The target is a TfoX/Sxy family protein from Microbulbifer.

Target sequence: MSSEEELLSRVRKAFSQVPNVTERRMFGSMGFLVNGNLCIGCRPERIMCRIDPELHDKAIAQNGCRTVVMRGHEYRGWVYVDADSVRTQHSLKRWIDQALSYVESLPPKER

Starting nanobody, numbered sequentially along the chain: DVQLQASGGGSVQAGGSLRLSCVASQNPSIFRSLGWYRQVPGSQRERVALIMYDITLYAGSVEGRFTISRDNAKNSIYLQMNNLKPEDSAVYYCRAQRYGEYWGQGTQVTVSS

Co-folded model of the target and the binder:
């Protein structure tokens, strides 16, 4: 198993018992959608998590977690988490569970 | 298969305190998140407090007055409610989430002025 797939396989493992998950290749990353809503985007060096916007400030106070910024626009409720900050399966699951808790509450988007 | 039993409600004067308890049929560590919600007749349930791992989140209207906690050895989650106000009157429900959500039956809190 290459080092590039270590984080991806660990994310897959964290989703293995979650119902209604689909994987979708996105530009440069693998997306994990729950009921059609993007939950986690995975690259070898970091994950992108969609979390409850009310948790955003608490999330980015943690080392290795930062706001997603695209074209100068900050996206509240969206964070990047460095791979170095989730070296254990337990630490990875803590972030994925925050994302799942929020995304499972959203209306389904796709079949 | 997962059951939650909420208790500890009652009547109290403004400024008083109550502690709500919710006993789960399984160890709370199996749940992704645990929380307390409240509902007044005619309104939607609103989230009062949430706990995930060591992270807590409170509604602005209760922050500083309410504290969520859990004791995994007793299969329990708690809501300590201090400095209660009449607007805190509601039915309080505990909630647990894993691969879906589970709700307690509710416990009535009534705060009189």
């Amino acid at each position: 198993m290459s080092s590039e797939e270590e984080l991806l396989s660990r994310v897959r493992k964290a989703f293995s018992q979650v119902p209604n998950v689909t994987e979708r290749r996105m530009f440069g990353s693998m997306g994990f959608l729950v009921n059609g809503n993007l939950c986690i985007g995975c690259r070898p060096e970091r994950i992108m998590c969609r979390i409850d916007p009310e948790l955003h400030d608490k999330a980015i106070a943690q080392n290795g977690c930062r706001t997603v910024v695209m074209r100068g626009h900050e996206y509240r409720g969206w964070v990047y988490v460095d791979a170095d900050s989730v070296r254990t399966q337990h630490s990875l699951k803590r972030w994925i569970d925050q994302a799942l808790s929020y995304v499972e509450s959203l209306p389904p988007k796709e079949r | 298969d997962v059951q939650l039993q909420a208790s500890g409600g009652g009547s109290v004067q403004a400024g008083g305190s109550l502690r709500l308890s919710c006993v789960a049929s399984q160890n709370p560590s199996i749940f992704r998140s645990l929380g307390w919600y409240r509902q007044v007749p005619g309104s939607q349930r609103e989230r009062v407090a949430l706990i995930m791992y060591d992270i807590t989140l409170y509604a602005g209207s209760v922050e500083g007055r309410f504290t969520i906690s859990r004791d995994n050895a007793k299969n329990s989650i708690y809501l300590q409610m201090n400095n209660l106000k009449p607007e805190d009157s509601a039915v309080y429900y505990c909630r647990a989430q894993r691969y879906g959500e589970y709700w307690g039956q509710g416990t009535q809190v009534t705060v009189s002025s």

Every structure and every verdict on binding here is a computed prediction, not a measurement.

## Step 1: R32Y + L57W

With R32Y + L57W, the binder is predicted to bind the target more readily than the starting design. In CDR1, R32 lies against target D97, L100 and S101 and forms salt bridges with D97 and E104. Tyrosine keeps the packing and replaces the salt bridges with a hydrogen bond to E104. In CDR2, W57 covers target E54 and L55 as leucine did, but with a broader surface.

Binder G100 also gains a backbone hydrogen bond to target E104, while binder I55 stops packing against target Q98. The two mutations share the credit, and this design becomes the parent.

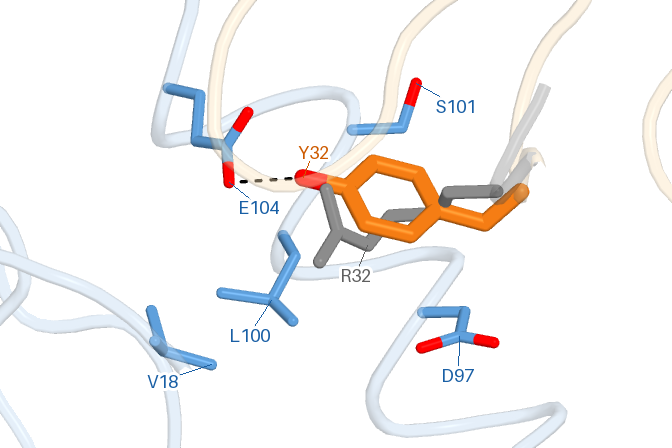
R32Y beside target V18, D97, L100, S101 and E104, with the old side chain gray, the new one orange and target residues blue. Each close-up shows one of several predicted models, with close polar atoms joined by dashes; only those that persist from model to model count as bonds in the text.

## Step 2: Q97I

The predicted affinity with Q97I trails that of the parent. Binder Q97, in CDR3, hydrogen-bonds to the backbone and side chain of target S101 and to E104. Isoleucine rests against both residues, but its side chain cannot make these bonds, and binder Y32 loses its bond to E104 too. The lost polar contacts are the likely cost. The parent stays.

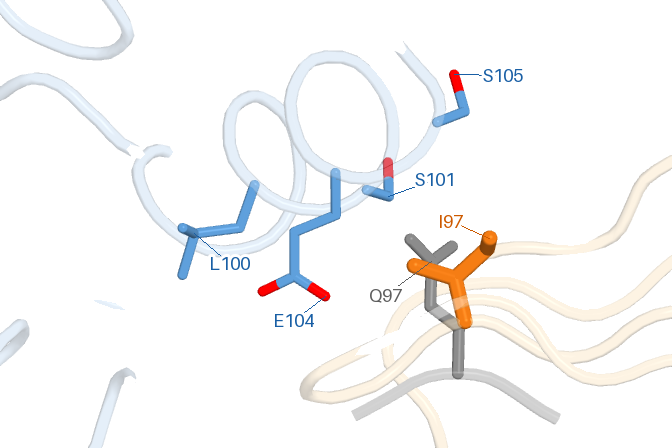
Q97I beside target L100, S101, E104 and S105.

## Step 3: S33T + Q97T

Per the model, S33T + Q97T probably impairs recognition of the target severely. Binder position 33, in CDR1, only grazes target S101 as either serine or threonine. The visible change is at binder position 97, where threonine seems too short to reach glutamine's partners and merely brushes S101. Binder Y32 again loses its bond to target E104. Neither mutation is kept.

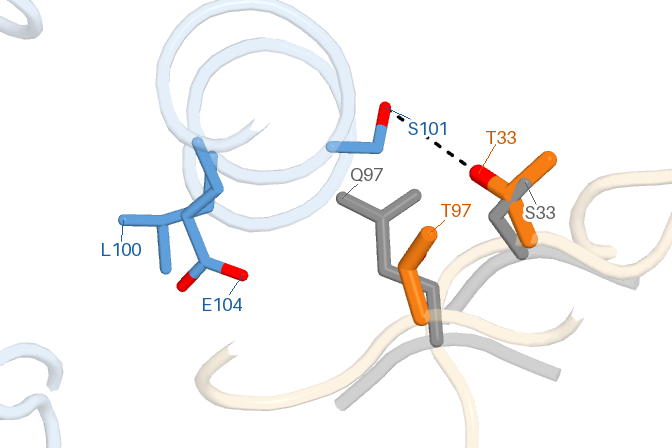
S33T + Q97T near target L100, S101 and E104.

## Step 4: Y53H

Carrying Y53H, the binder is expected to bind the target about as before. In CDR2, Y53 lies against target R94 and D97 and hydrogen-bonds to D97. Histidine reproduces these contacts, which suggests that either ring, each with its own hydrogen-bond donor, suits this stretch of helix. The parent retains tyrosine.

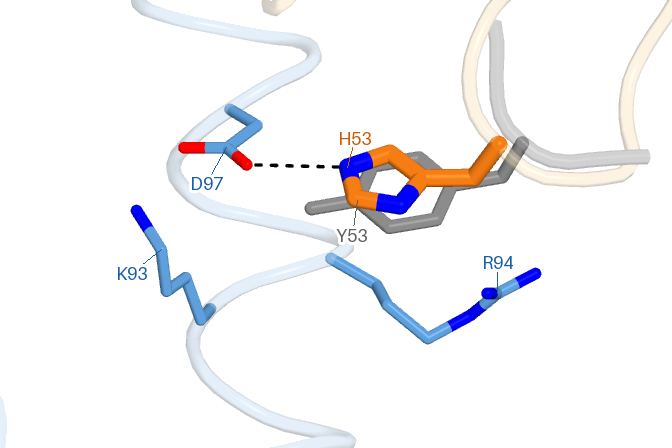
Y53H beside target K93, R94 and D97.

## Step 5: M52H

The modelled affinity with M52H falls far below the parent's. Binder M52, in CDR2, rests on target Q98. Histidine keeps that contact, reaches target D97 and hydrogen-bonds to the Q98 backbone, while binder Q97 loses a bond to target S101.

The contacts alone do not explain so large a drop. A rigid, polar ring may fit poorly where flexible methionine can adapt. M52 stays.

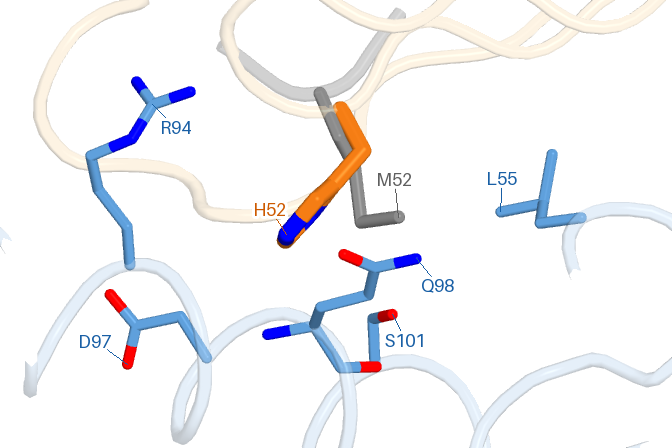
M52H among target L55, R94, D97, Q98 and S101.

## Step 6: W57A

The model suggests that W57A greatly impairs recognition. Tryptophan spreads over target E54 and L55, whereas alanine's methyl group scarcely reaches target L55 and K58. A new hydrogen bond from binder S33 to target S101 does not compensate. This single mutation argues that coverage of the helix by the large ring matters, and W57 is retained.

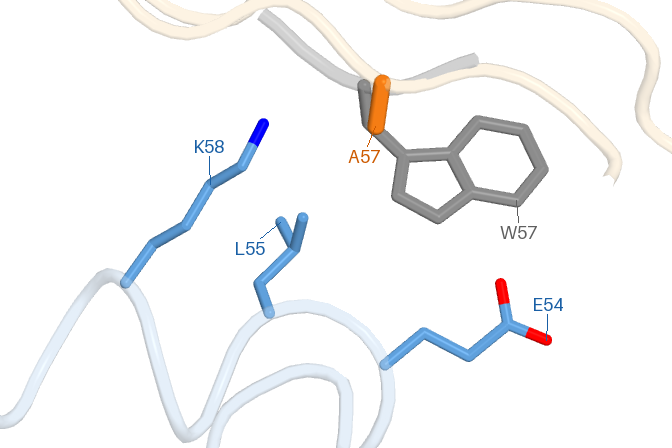
W57A facing target E54, L55 and K58.

## Step 7: D54W + T56D

With D54W + T56D in CDR2, the binder is predicted to bind less readily. Binder D54 forms a salt bridge with target R94, which tryptophan gives up to lie against target Q62 and W95. Binder position 56 bonds to target K58 through its backbone, so that bond survives the change of side chain. Binder Q97 loses a bond to target S101.

Losing the charge pair is a plausible cause, although the mutations are not tested apart. Both are dropped.

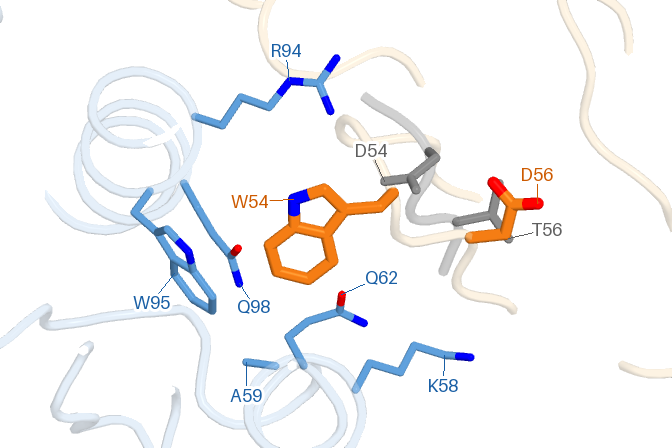
D54W + T56D among target K58, A59, Q62, R94, W95 and Q98.

## Step 8: Q97T

The computed affinity with Q97T alone trails the parent's, so glutamine stays. Threonine forfeits the hydrogen bonds to target S101 and E104 and hardly meets S101, although binder S33 gains a bond to that serine. The loss is smaller than in step 3, implying that S33T adds a penalty of its own, at least alongside T97.

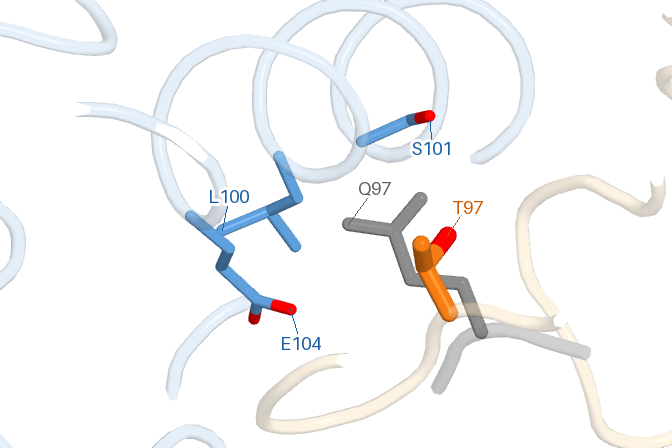
Q97T beside target L100, S101 and E104.

## Step 9: S33D + W57F

Per the model, S33D + W57F probably weakens recognition sharply. Aspartate hydrogen-bonds to target S101, which serine only grazed, but binder Q97 loses a bond to the same residue. Phenylalanine still covers target E54 and L55, and binder L50 now meets L55 as well.

These contacts give no clear explanation. The smaller ring may bury less surface, or the new negative charge may sit badly near a helix bearing target D97 and E104. The parent is unchanged.

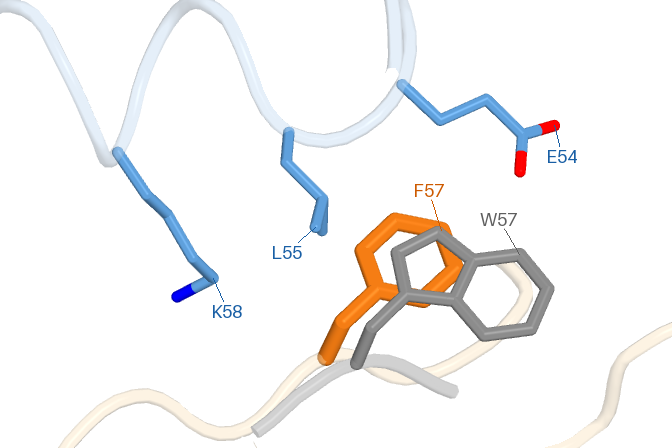
W57F facing target E54, L55 and K58.

## Step 10: Q97I + Y99R

Given Q97I + Y99R, the binder is expected to bind far less readily. The model cannot place this variant reliably, so its contacts are unknown. In the parent, Y99 of CDR3 lies across the target loop formed by Q17, V18 and P19. Q97I alone costs less, so Y99R appears to add harm, perhaps because a flexible, charged chain replaces a ring on a partly nonpolar patch. The pair is discarded.

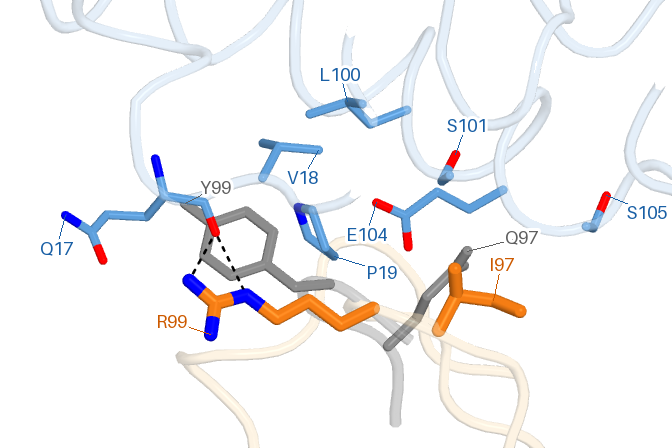
Q97I + Y99R with target Q17, V18, P19, L100, S101, E104 and S105.

## Step 11: Y32F + I55F

The predicted affinity with Y32F + I55F lies far below that of the parent. Binder F32 still sits against target D97, L100 and S101, but lacks the hydroxyl to bond with E104. In CDR2, F55 presses on target L55 and K58, which isoleucine only skimmed. Binder Q97 loses a bond to target S101. The missing hydroxyl, the added bulk or both could be responsible, and neither mutation is kept.

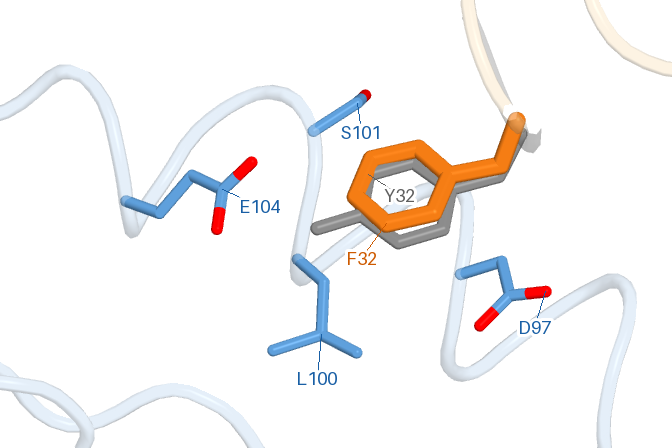
Y32F beside target D97, L100, S101 and E104.

## Step 12: Y32N + W57Q

According to the model, Y32N + W57Q probably does severe damage to recognition. No dependable bound structure emerges, so only the parent's contacts offer a clue. Two rings that cover target helices, one around L100 and the other around L55, become smaller, polar amides. Lost packing is a reasonable inference, in line with W57A. Both rings stay.

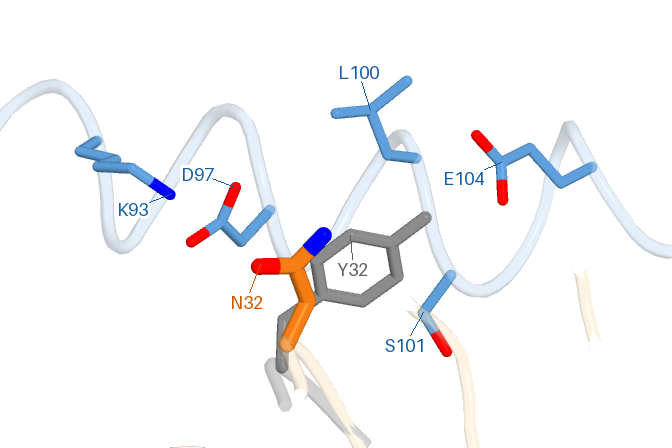
Y32N with target K93, D97, L100, S101 and E104.

## Step 13: L34F + Q97I

With L34F + Q97I, the binder is predicted to bind more readily. Binder position 34, in CDR1, makes no lasting contact with the target as either residue. Binder I97 rests on target S101 without glutamine's hydrogen bonds. Binder S33 gains a bond to S101, and binder Y32 loses its bond to target E104.

Compare step 2, where Q97I alone sets this same parent back. The difference is L34F, which may act indirectly by changing how the nanobody supports its loops. Its effect without I97 is untested. The double mutant becomes the parent.

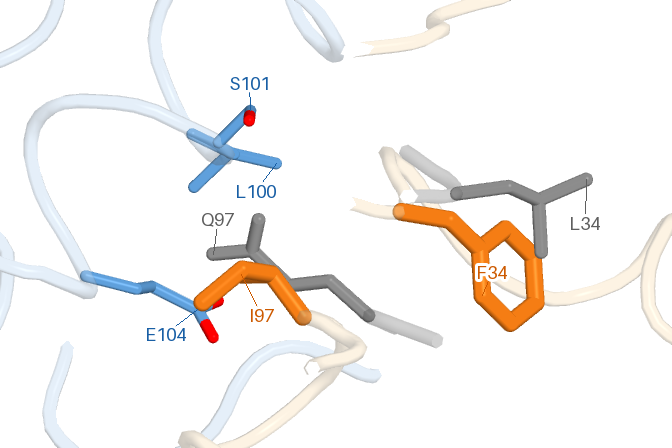
L34F + Q97I with target L100, S101 and E104.

## Step 14: Y32W + Y99V

The computed affinity with Y32W + Y99V trails the new parent's by a wide margin. Binder W32 keeps tyrosine's packing partners and adds target V18. Binder Y99 covers target Q17, V18 and P19, hydrogen-bonds to the Q17 backbone, and bonds through its own backbone to target E104. Valine retains only the P19 contact, and binder I97 loses its packing against target S101.

Uncovering the loop seems the likeliest cause, though the bulk of W32 may contribute. Neither is carried forward.

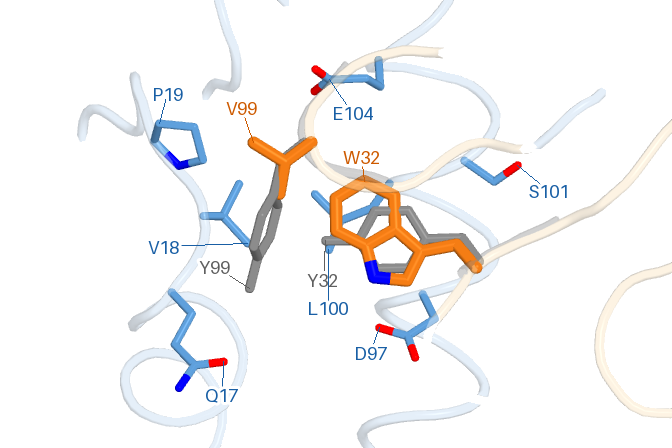
Y32W + Y99V among target Q17, V18, P19, D97, L100, S101 and E104.

## Step 15: S33T + G100S

Per the model, S33T + G100S probably impairs recognition greatly. Binder T33 preserves the hydrogen bond to target S101. In CDR3, replacing G100 with serine removes a backbone bond to target E104, and binder Y32 stops packing against E104 too.

Glycine may permit a loop shape that serine disfavors. However, S33T is already suspect from steps 3 and 8, so the blame cannot go to G100S alone. The parent stands.

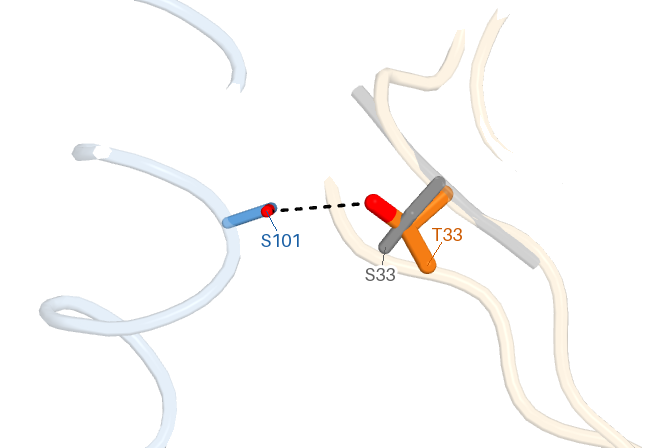
S33T beside target S101.

## Step 16: Y99H

Bearing Y99H, the binder is predicted to bind the target more readily. Histidine keeps everything tyrosine does: packing against target Q17, V18 and P19, the bond to the Q17 backbone, and the bond from its own backbone to target E104. The contacts therefore do not explain the gain, though a smaller ring may fit the loop more comfortably. The mutation is kept.

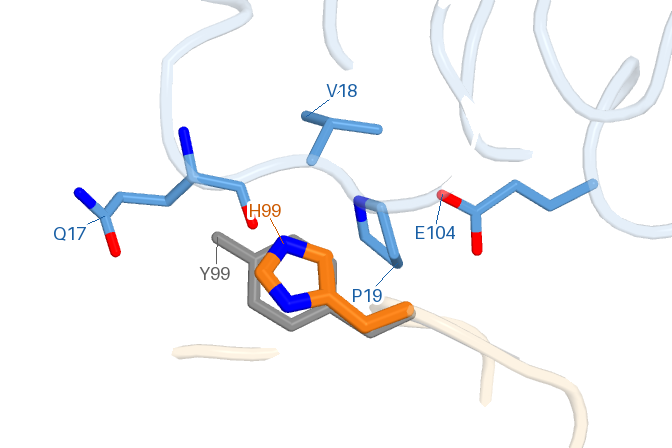
Y99H beside target Q17, V18, P19 and E104.

## The resulting design

The best design carries R32Y + L34F + L57W + Q97I + Y99H. Its predicted binding is far better than that of the starting nanobody, and its interface is modelled with confidence.

Final sequence: DVQLQASGGGSVQAGGSLRLSCVASQNPSIFYSFGWYRQVPGSQRERVALIMYDITWYAGSVEGRFTISRDNAKNSIYLQMNNLKPEDSAVYYCRAIRHGEYWGQGTQVTVSS

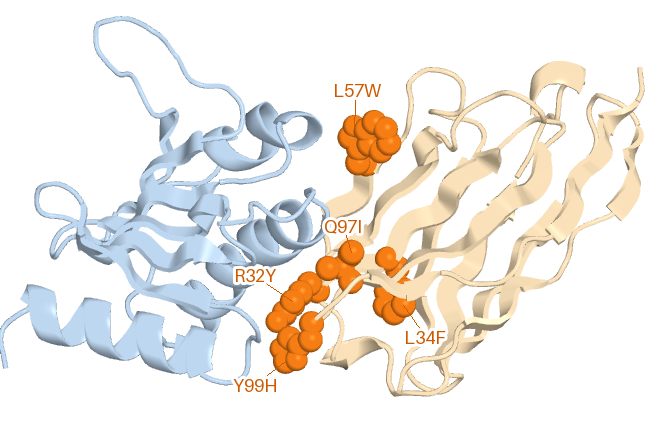
The whole final complex, with the target pale blue, the binder pale orange and side chains that differ from the start as orange spheres.

## What this target wants

The predictions favor rings at four binder positions. Y32 covers the target helix at D97, L100, S101 and E104. Tyrosine or histidine at 53 meets target R94 and D97, and W57 covers target E54 and L55. At 99, facing the target's Q17 to P19 loop, histidine does best and tyrosine also serves.

Polar contacts surround these rings. Binder D54 and framework R47 pair with target R94 and D52, respectively. Binder S33 bonds to target S101, and the backbones of binder T56 and G100 bond to target K58 and E104. Binder M52 and I55 add nonpolar packing against target Q98 and L55. At binder position 97, glutamine is preferred while 34 is leucine, but isoleucine together with F34 does better still.

The predictions disfavor alanine at binder position 57, histidine at 52 and threonine at 97. With less certainty, because the mutations come in pairs, they also argue against removing the ring at 99 or replacing Y32, S33, D54 or G100. Added contacts alone do not ensure better predicted binding: the favored design keeps both target helices and the loop covered, with small side chains at binder positions 33 and 100.